Side-chain replacements in a minibinder against a lipocalin-like protein

The target is a lipocalin-like domain-containing protein from Streptomyces alkaliterrae, or possibly one domain of it. Its site is formed by beta strands and adjoining loops, and the binder is a helical protein of 64 residues. All structures and binding effects described here are inferred by computation, not observed.

Target sequence: MSWAFDAFVKGRWTVESTTPGKSTLKGTVTVMADGGGNGGFTLVWAREGAPITWSGGYLLRGGHLRIDMHQAPTGMERLTGGEALTVPKEVEEGASLVLPWQPPGHRDTGDGQRLNVTYRNNVLHIVHTERNGSESVHVCTRAT

Starting binder sequence: EYDIYDILSRFFFSNPHVYDLVLEFLQRYGQLSDEEKKELLREMEKYADDPDALEQFLKDYLNA

Structure prediction before any mutation:
Amino acid sequence: MSWAFDAFVKGRWTVESTTPGKSTLKGTVTVMADGGGNGGFTLVWAREGAPITWSGGYLLRGGHLRIDMHQAPTGMERLTGGEALTVPKEVEEGASLVLPWQPPGHRDTGDGQRLNVTYRNNVLHIVHTERNGSESVHVCTRAT
Amino acid sequence: EYDIYDILSRFFFSNPHVYDLVLEFLQRYGQLSDEEKKELLREMEKYADDPDALEQFLKDYLNA
Repeated sequence: MSWAFDAFVKGRWTVESTTPGKSTLKGTVTVMADGGGNGGFTLVWAREGAPITWSGGYLLRGGHLRIDMHQAPTGMERLTGGEALTVPKEVEEGASLVLPWQPPGHRDTGDGQRLNVTYRNNVLHIVHTERNGSESVHVCTRAT
Repeated sequence: EYDIYDILSRFFFSNPHVYDLVLEFLQRYGQLSDEEKKELLREMEKYADDPDALEQFLKDYLNA
């Protein structure tokens, strides 16, 4: 079974993010795709205090994905930016990919940053490796 | 050339657990003079690629 990339990401996802030595964060990502390579997203991280909310848009053209973060969390309105990725045209069940990743802030931190992405049994598993070798794990499942 | 918001955006985006730290820093940063901001940026650039070191730098700065 395969999906076009924007059809694959569309909808609501639950996310659990774990960084070594830190608490696990739980959140949701809602992706609203228009089917023509444009869309929006809202990311919400749950916490004891107020939730942390980011939102923005994306544009996909020919396997090139641009993400723009338009609404930073309250008090952080200056923390906005964009990034671009090369992504597959289609996602298949059992996919295993390595994607180079540029974090927001427009600085190239070297070729040591990457996303190791697998999709199997409705679980999207992302390992983000920092340039210093530190890993964060993001486990995403579709919300019902 | 680095912008302080570029450094912090990258840091926070990869490390959402530091939300309160970054929020407190931004509140203090907004009260600094232009010269103080320039000096602080030069120090923070040293840690832009090391999120653990940057986290510690911000904690130390806010406790000074």

Replacements are always in the binder, and the residues they contact belong to the target.

1. The replacements are F to M at position 13, Y to F at 19 and D to R at 49. F13 rests against target M69, W101 and P104, Y19 lies among R47, I52, P73 and M76, and D49 pairs with R131. Introducing these changes leaves predicted affinity about the same, so the start is retained. M13 moves to W54 and E83, while R49 forms salt bridges with D108 and D111 but sits near the like-charged R131. F19 keeps its packing without the hydrogen bond to the T74 backbone, suggesting that the hydroxyl is dispensable.

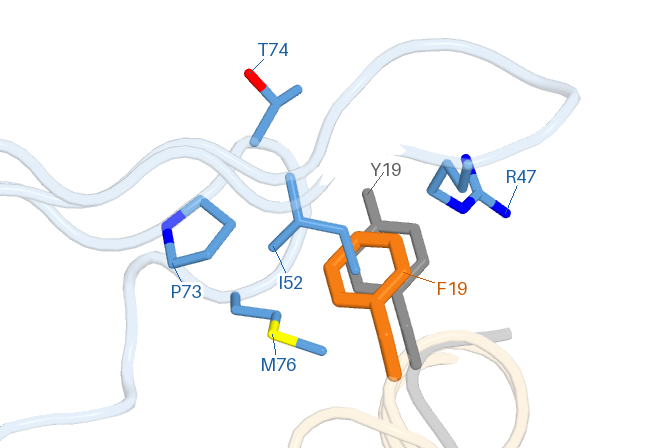
Y to F at position 19 beside target R47, I52, P73, T74 and M76, with the old side chain gray, the new one orange and target residues blue. In every panel, a dashed line is a polar contact in that particular model; the text goes by what most predictions agree on, which may be fewer bonds.

2. This variant has R to K at position 10, P to L at 16 and Y to W at 19. The original residues touch, respectively, target P103, the L25 and W45 pair, and the patch around P73. Owing to these replacements, the modelled complex weakens, and they are dropped. No reliable pose emerges, so contacts cannot identify the cause.

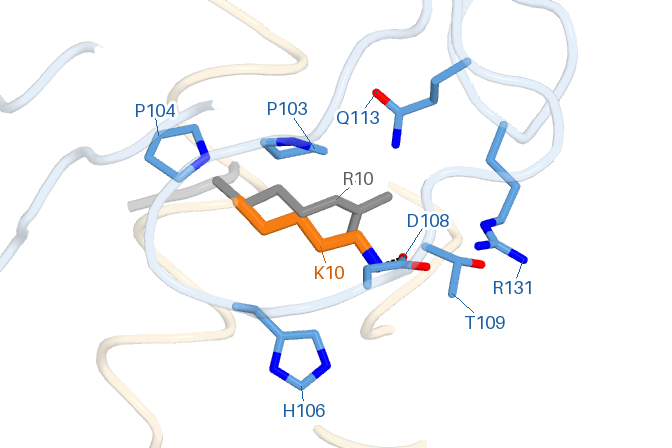
R to K at position 10 near target P103, P104, D108 and Q113.

3. F to M at position 13 is combined with A to D at 48 and D to E at 49. F13 touches target M69, W101 and P104, loop residue A48 has no steady partner, and D49 pairs with R131. Built from the start, the variant is predicted to be neither stronger nor weaker and is not kept. E49 retains the salt bridge and adds a hydrogen bond to H106, D48 stays free, and M13 touches only W54. Gains and losses may cancel.

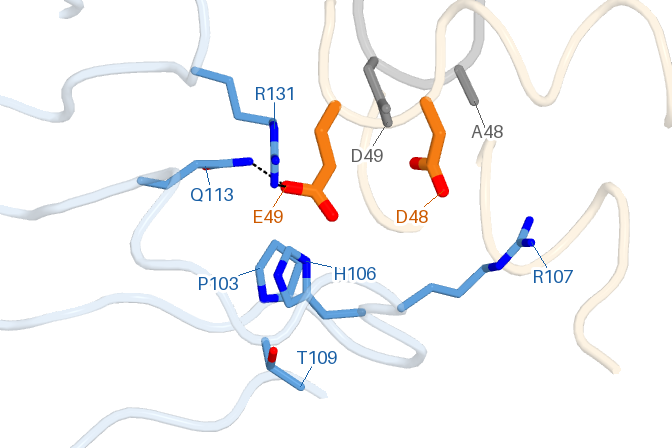
D to E at position 49 and A to D at 48, with target H106, R107 and R131.

4. The replacements are Y to Q at position 2, L to A at 8 and L to D at 23. Y2 lies against target R107, L8 grazes L79, and L23 covers G75 and M76. In this binder, the set reduces predicted binding and is discarded. The pose is uncertain, although a carboxylate beside nonpolar M76 is one plausible penalty.

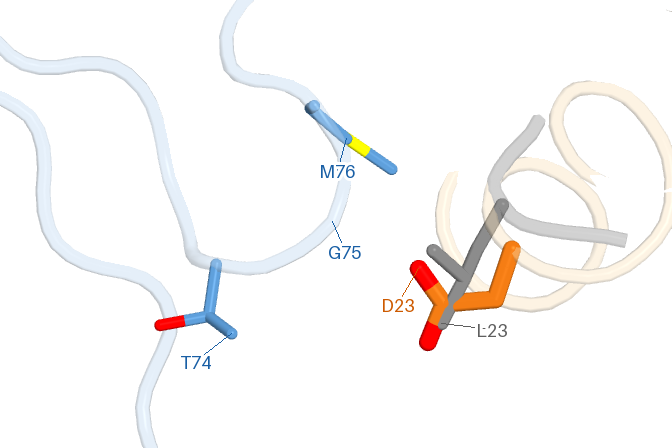
L to D at position 23, overlaid on the earlier pose near target T74, G75 and M76.

5. This variant carries H to Y at position 17, Y to F at 19 and D to P at 49. H17 touches target K22, Y19 the P73 patch, and D49 R131. Should these be adopted, the target is expected to be held more weakly, so the start stands. No dependable pose is obtained. Since variant 1 tolerates F19, the tyrosine or the backbone-restricting proline is the likelier cause.

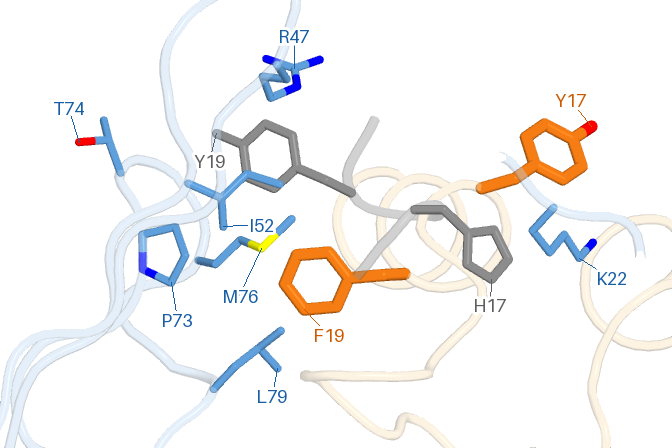
Y to F at position 19 and H to Y at 17, overlaid on the earlier pose near target K22, R47 and P73.

6. The replacement is G to N at position 30, a second-helix site without steady target contact. Introduce it and the result is no real shift in predicted binding, so it is not kept. N30 also finds no partner, and binder Y5 and L26 lose touch with target L79 at little apparent cost.

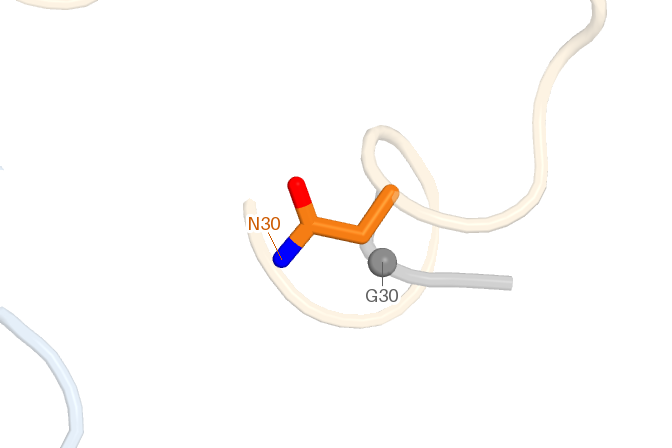
G to N at position 30, with no target residue close enough to draw.

7. A to D at position 48 and D to E at 49 are joined by E to W at 55. A48 has no steady partner, while D49 and E55 form salt bridges with target R131 and K22. Introducing the three lowers predicted affinity, and they are dropped. The pose is unresolved. Variant 3 tolerates the first two, which points tentatively to position 55, where tryptophan adds bulk and cannot form the salt bridge.

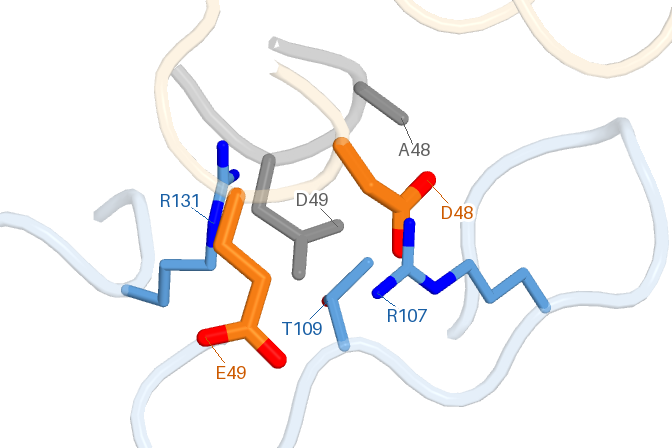
D to E at position 49 and A to D at 48, overlaid on the earlier pose near target R107, T109 and R131.

8. The replacements are R to W at position 10, D to W at 50 and P to W at 51. R10 touches target P103, D50 brushes N132, and P51 rests on E130. Owing to these changes, the complex is predicted to weaken, and the start remains. No trustworthy pose results; three bulky rings may be hard to fit beside these largely polar loops.

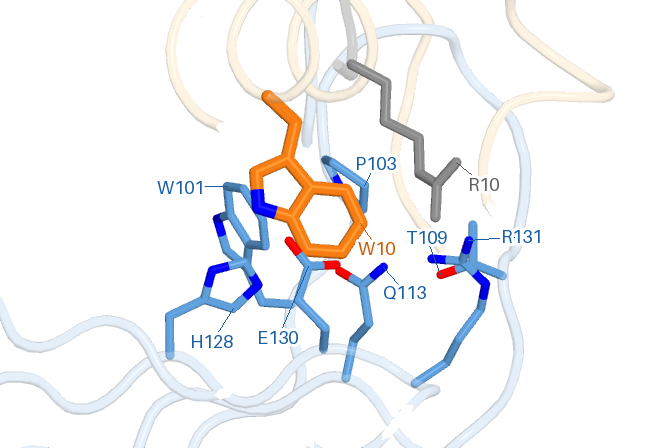
R to W at position 10, overlaid on the earlier pose near target W101, P103, Q113 and E130.

9. The replacement is L to Q at position 26, where leucine touches target M76 and L79. Built from the start, this variant is computed to bind about equally well and is not retained. Q26 still reaches M76 but not L79, and binder F12 loses M76. The position is probably peripheral enough to accept a neutral polar group.

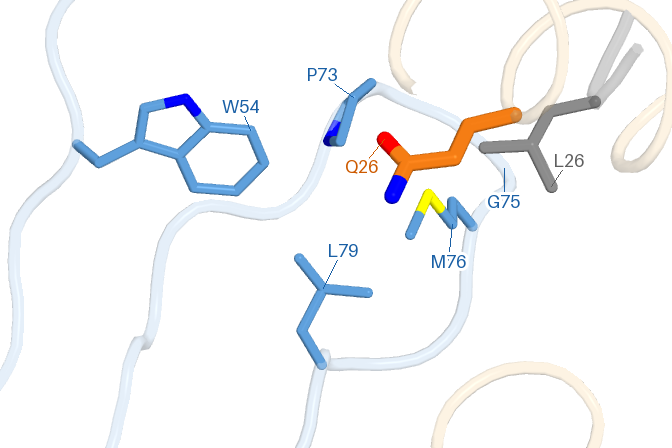
L to Q at position 26 near target M76 and L79.

10. This variant has F to L at position 13, Y to F at 19 and E to P at 45. F13 touches target M69, W101 and P104, Y19 occupies the P73 patch, and E45 has no steady partner. In this binder, the combination reduces predicted binding and is rejected. No pose is well defined. Proline may disrupt the third helix, although an effect of L13 cannot be excluded.

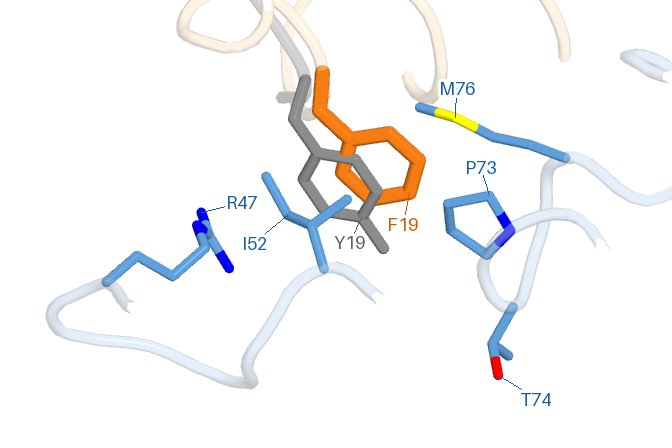
Y to F at position 19, overlaid on the earlier pose near target R47, I52, P73 and M76.

11. The replacement is F to M at position 12, whose ring lies against target W54, P73 and M76. Should it be adopted, the target is expected to be held about equally tightly, so the start is kept. M12 retains W54 and M76 and exchanges P73 for L79. A flexible nonpolar chain seems to cover this surface comparably.

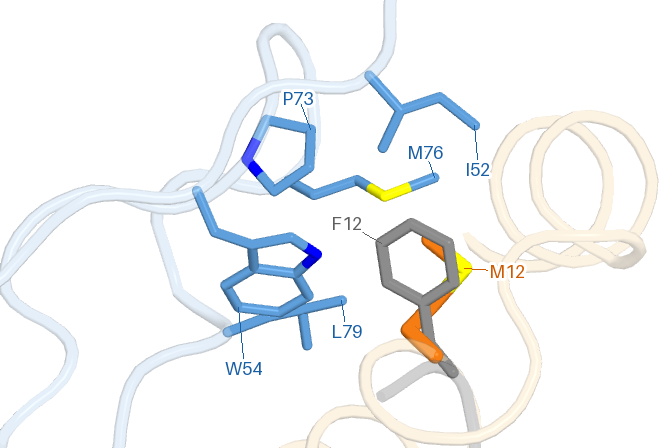
F to M at position 12 among target W54, P73, M76 and L79.

12. The replacements are F to W at position 12, N to L at 15 and H to F at 17. F12 touches target W54, P73 and M76, N15 has no steady partner, and H17 touches K22. Introduce them and the result is an improvement in predicted binding, making this the best design so far. The pose shifts: W12 meets W54 and M69, L15 meets W54 and L79, and F17 spreads across S17, T18, T19, K22 and L25. Binder F13 trades M69 and P104 for L115 and H128, and binder D3 pairs with R78. Greater burial of nonpolar surface probably helps, but no single replacement can be credited.

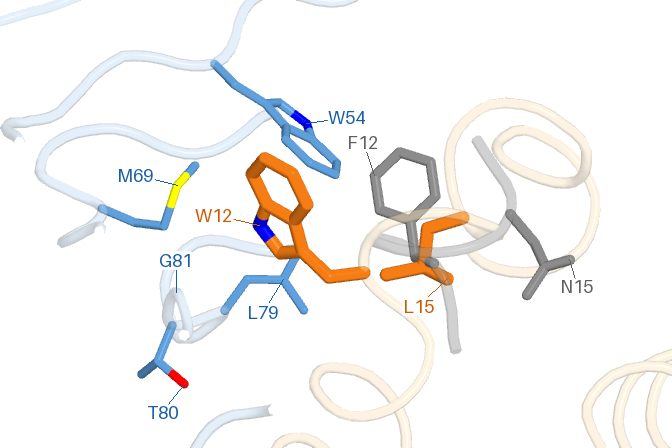
F to W at position 12 and N to L at 15, with the old binder overlaid on the new pose near target W54, M69 and L79.

13. The replacement is S to K at position 14, where serine hydrogen-bonds to target E130. Introducing it into variant 12 increases predicted affinity, and it is carried forward. K14 hydrogen-bonds to S134. Binder S9 and W12 gain contact with T80 and binder D6 with P104, while W12 loses W54. Lysine's reach and positive charge plausibly suit a region containing the acidic E130 and E135.

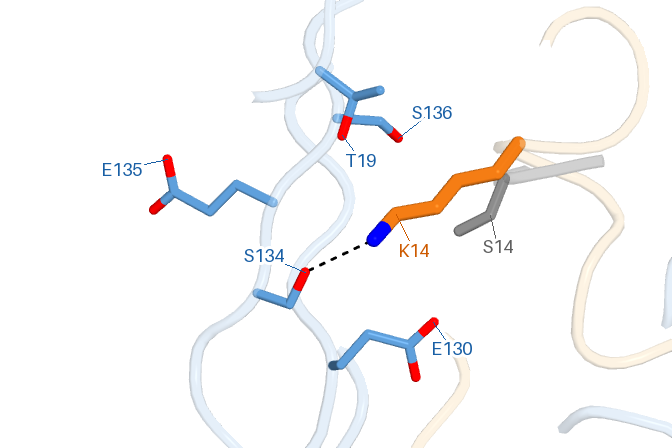
S to K at position 14 near target E130, S134 and E135.

14. This variant has Y to N at position 2, F to Y at 17 and E to D at 55. Y2 now touches target G105, F17 covers S17 to T19, K22 and L25, and E55 pairs with K22. Owing to these replacements, the modelled complex weakens greatly, and variant 13 stands. No credible pose remains. The added hydroxyl may fit poorly, or the shorter aspartate may miss K22, but neither effect is separated from the loss of Y2.

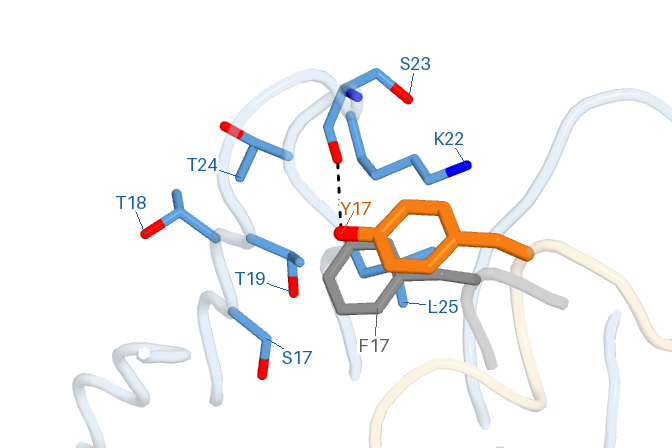
F to Y at position 17 near target S17, T19, K22 and L25.

15. The replacement is R to G at position 10, where arginine rests on target P103 and forms a salt bridge with D111. Built from variant 13, this is predicted to be much the weaker binder and is discarded. G10 merely grazes E130, and binder D6, W12 and P16 lose P104, F41 and L25, respectively. The cost probably reflects lost packing and charge pairing, perhaps with a more flexible first helix.

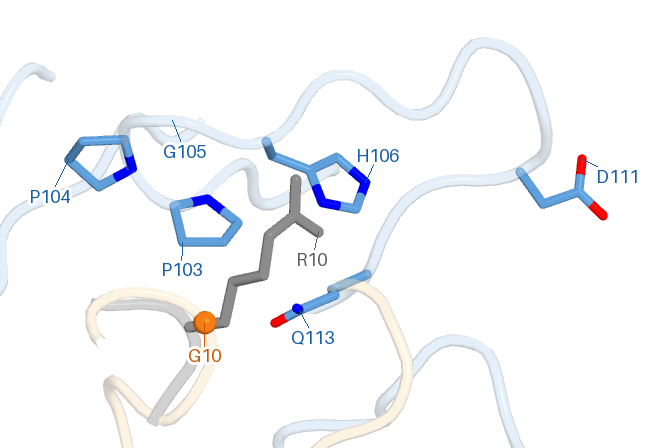
R to G at position 10 near target P103, D111 and Q113.

16. The replacements are D to E at position 6, P to S at 51 and L to V at 54. D6 touches target P104, P51 touches E130, and binder L54 has no steady partner. In this binder, the set boosts predicted binding and is kept. E6 touches G105, S51 hydrogen-bonds to E130 through both backbone and side chain, and V54 remains without a partner. Binder L8, R10 and F11 gain contacts with L79, Q113 and E130, while W12, P16 and Y19 each lose one. Serine offers hydrogen-bond donors that proline lacks, a plausible benefit that this variant does not isolate.

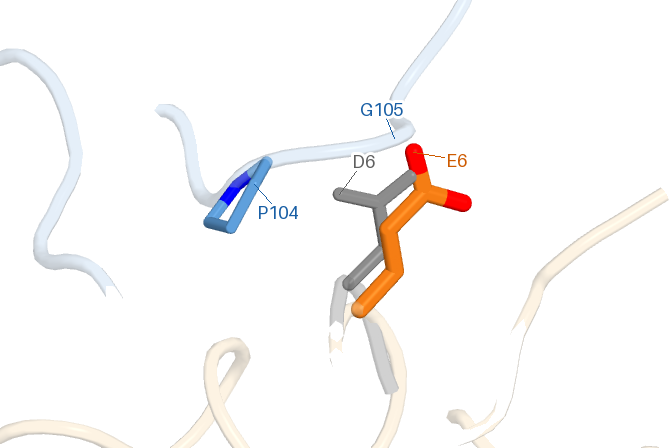
D to E at position 6 beside target P104 and G105.

Variant 16 is the overall best, combining its replacements with those of variants 12 and 13. It is predicted to bind far better than the start, with a confidently modelled interface.

Final binder sequence: EYDIYEILSRFWFKLPFVYDLVLEFLQRYGQLSDEEKKELLREMEKYADDSDAVEQFLKDYLNA

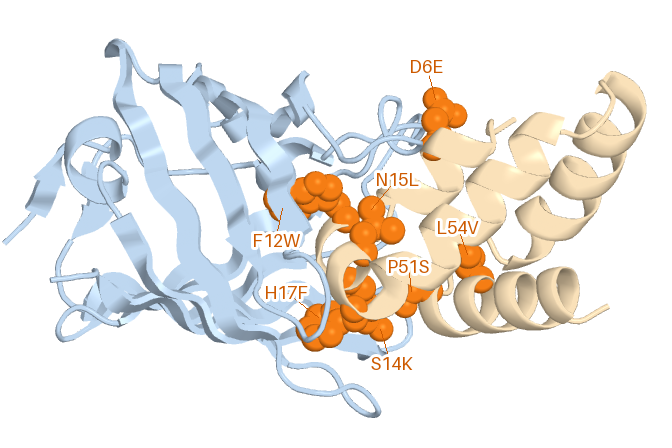
The final complex, with the target pale blue, the binder pale orange and side chains that differ from the start as orange spheres.

The predictions favor a nonpolar core on the binder's second helix. W12 lies among target L43, W54, I67 and M69, F13 against W101, L115, H128 and H138, and F17 across the stretch from S17 to L25. Binder L15 and P16 cover target W54, while Y19, V22, L23 and L26 surround M76. Methionine at 12 or 13, phenylalanine at 19 and glutamine at 26 appear tolerated in the starting design, without gain.

Around this core, the models favor complementary polar groups. Arginine at 10 pairs with target D111, and lysine at 14 and serine at 51 engage E130. Acidic residues at 3, 20 and 55 meet target R78, R47 and K22.

The clearest predicted liability is removing the arginine side chain at position 10. Tyrosine at 17, aspartate at 23, proline at 45 or 49, tryptophan at 50 or 51, and replacements at 2 or 55 also warrant caution, although each appears only alongside other changes in variants predicted to be weaker.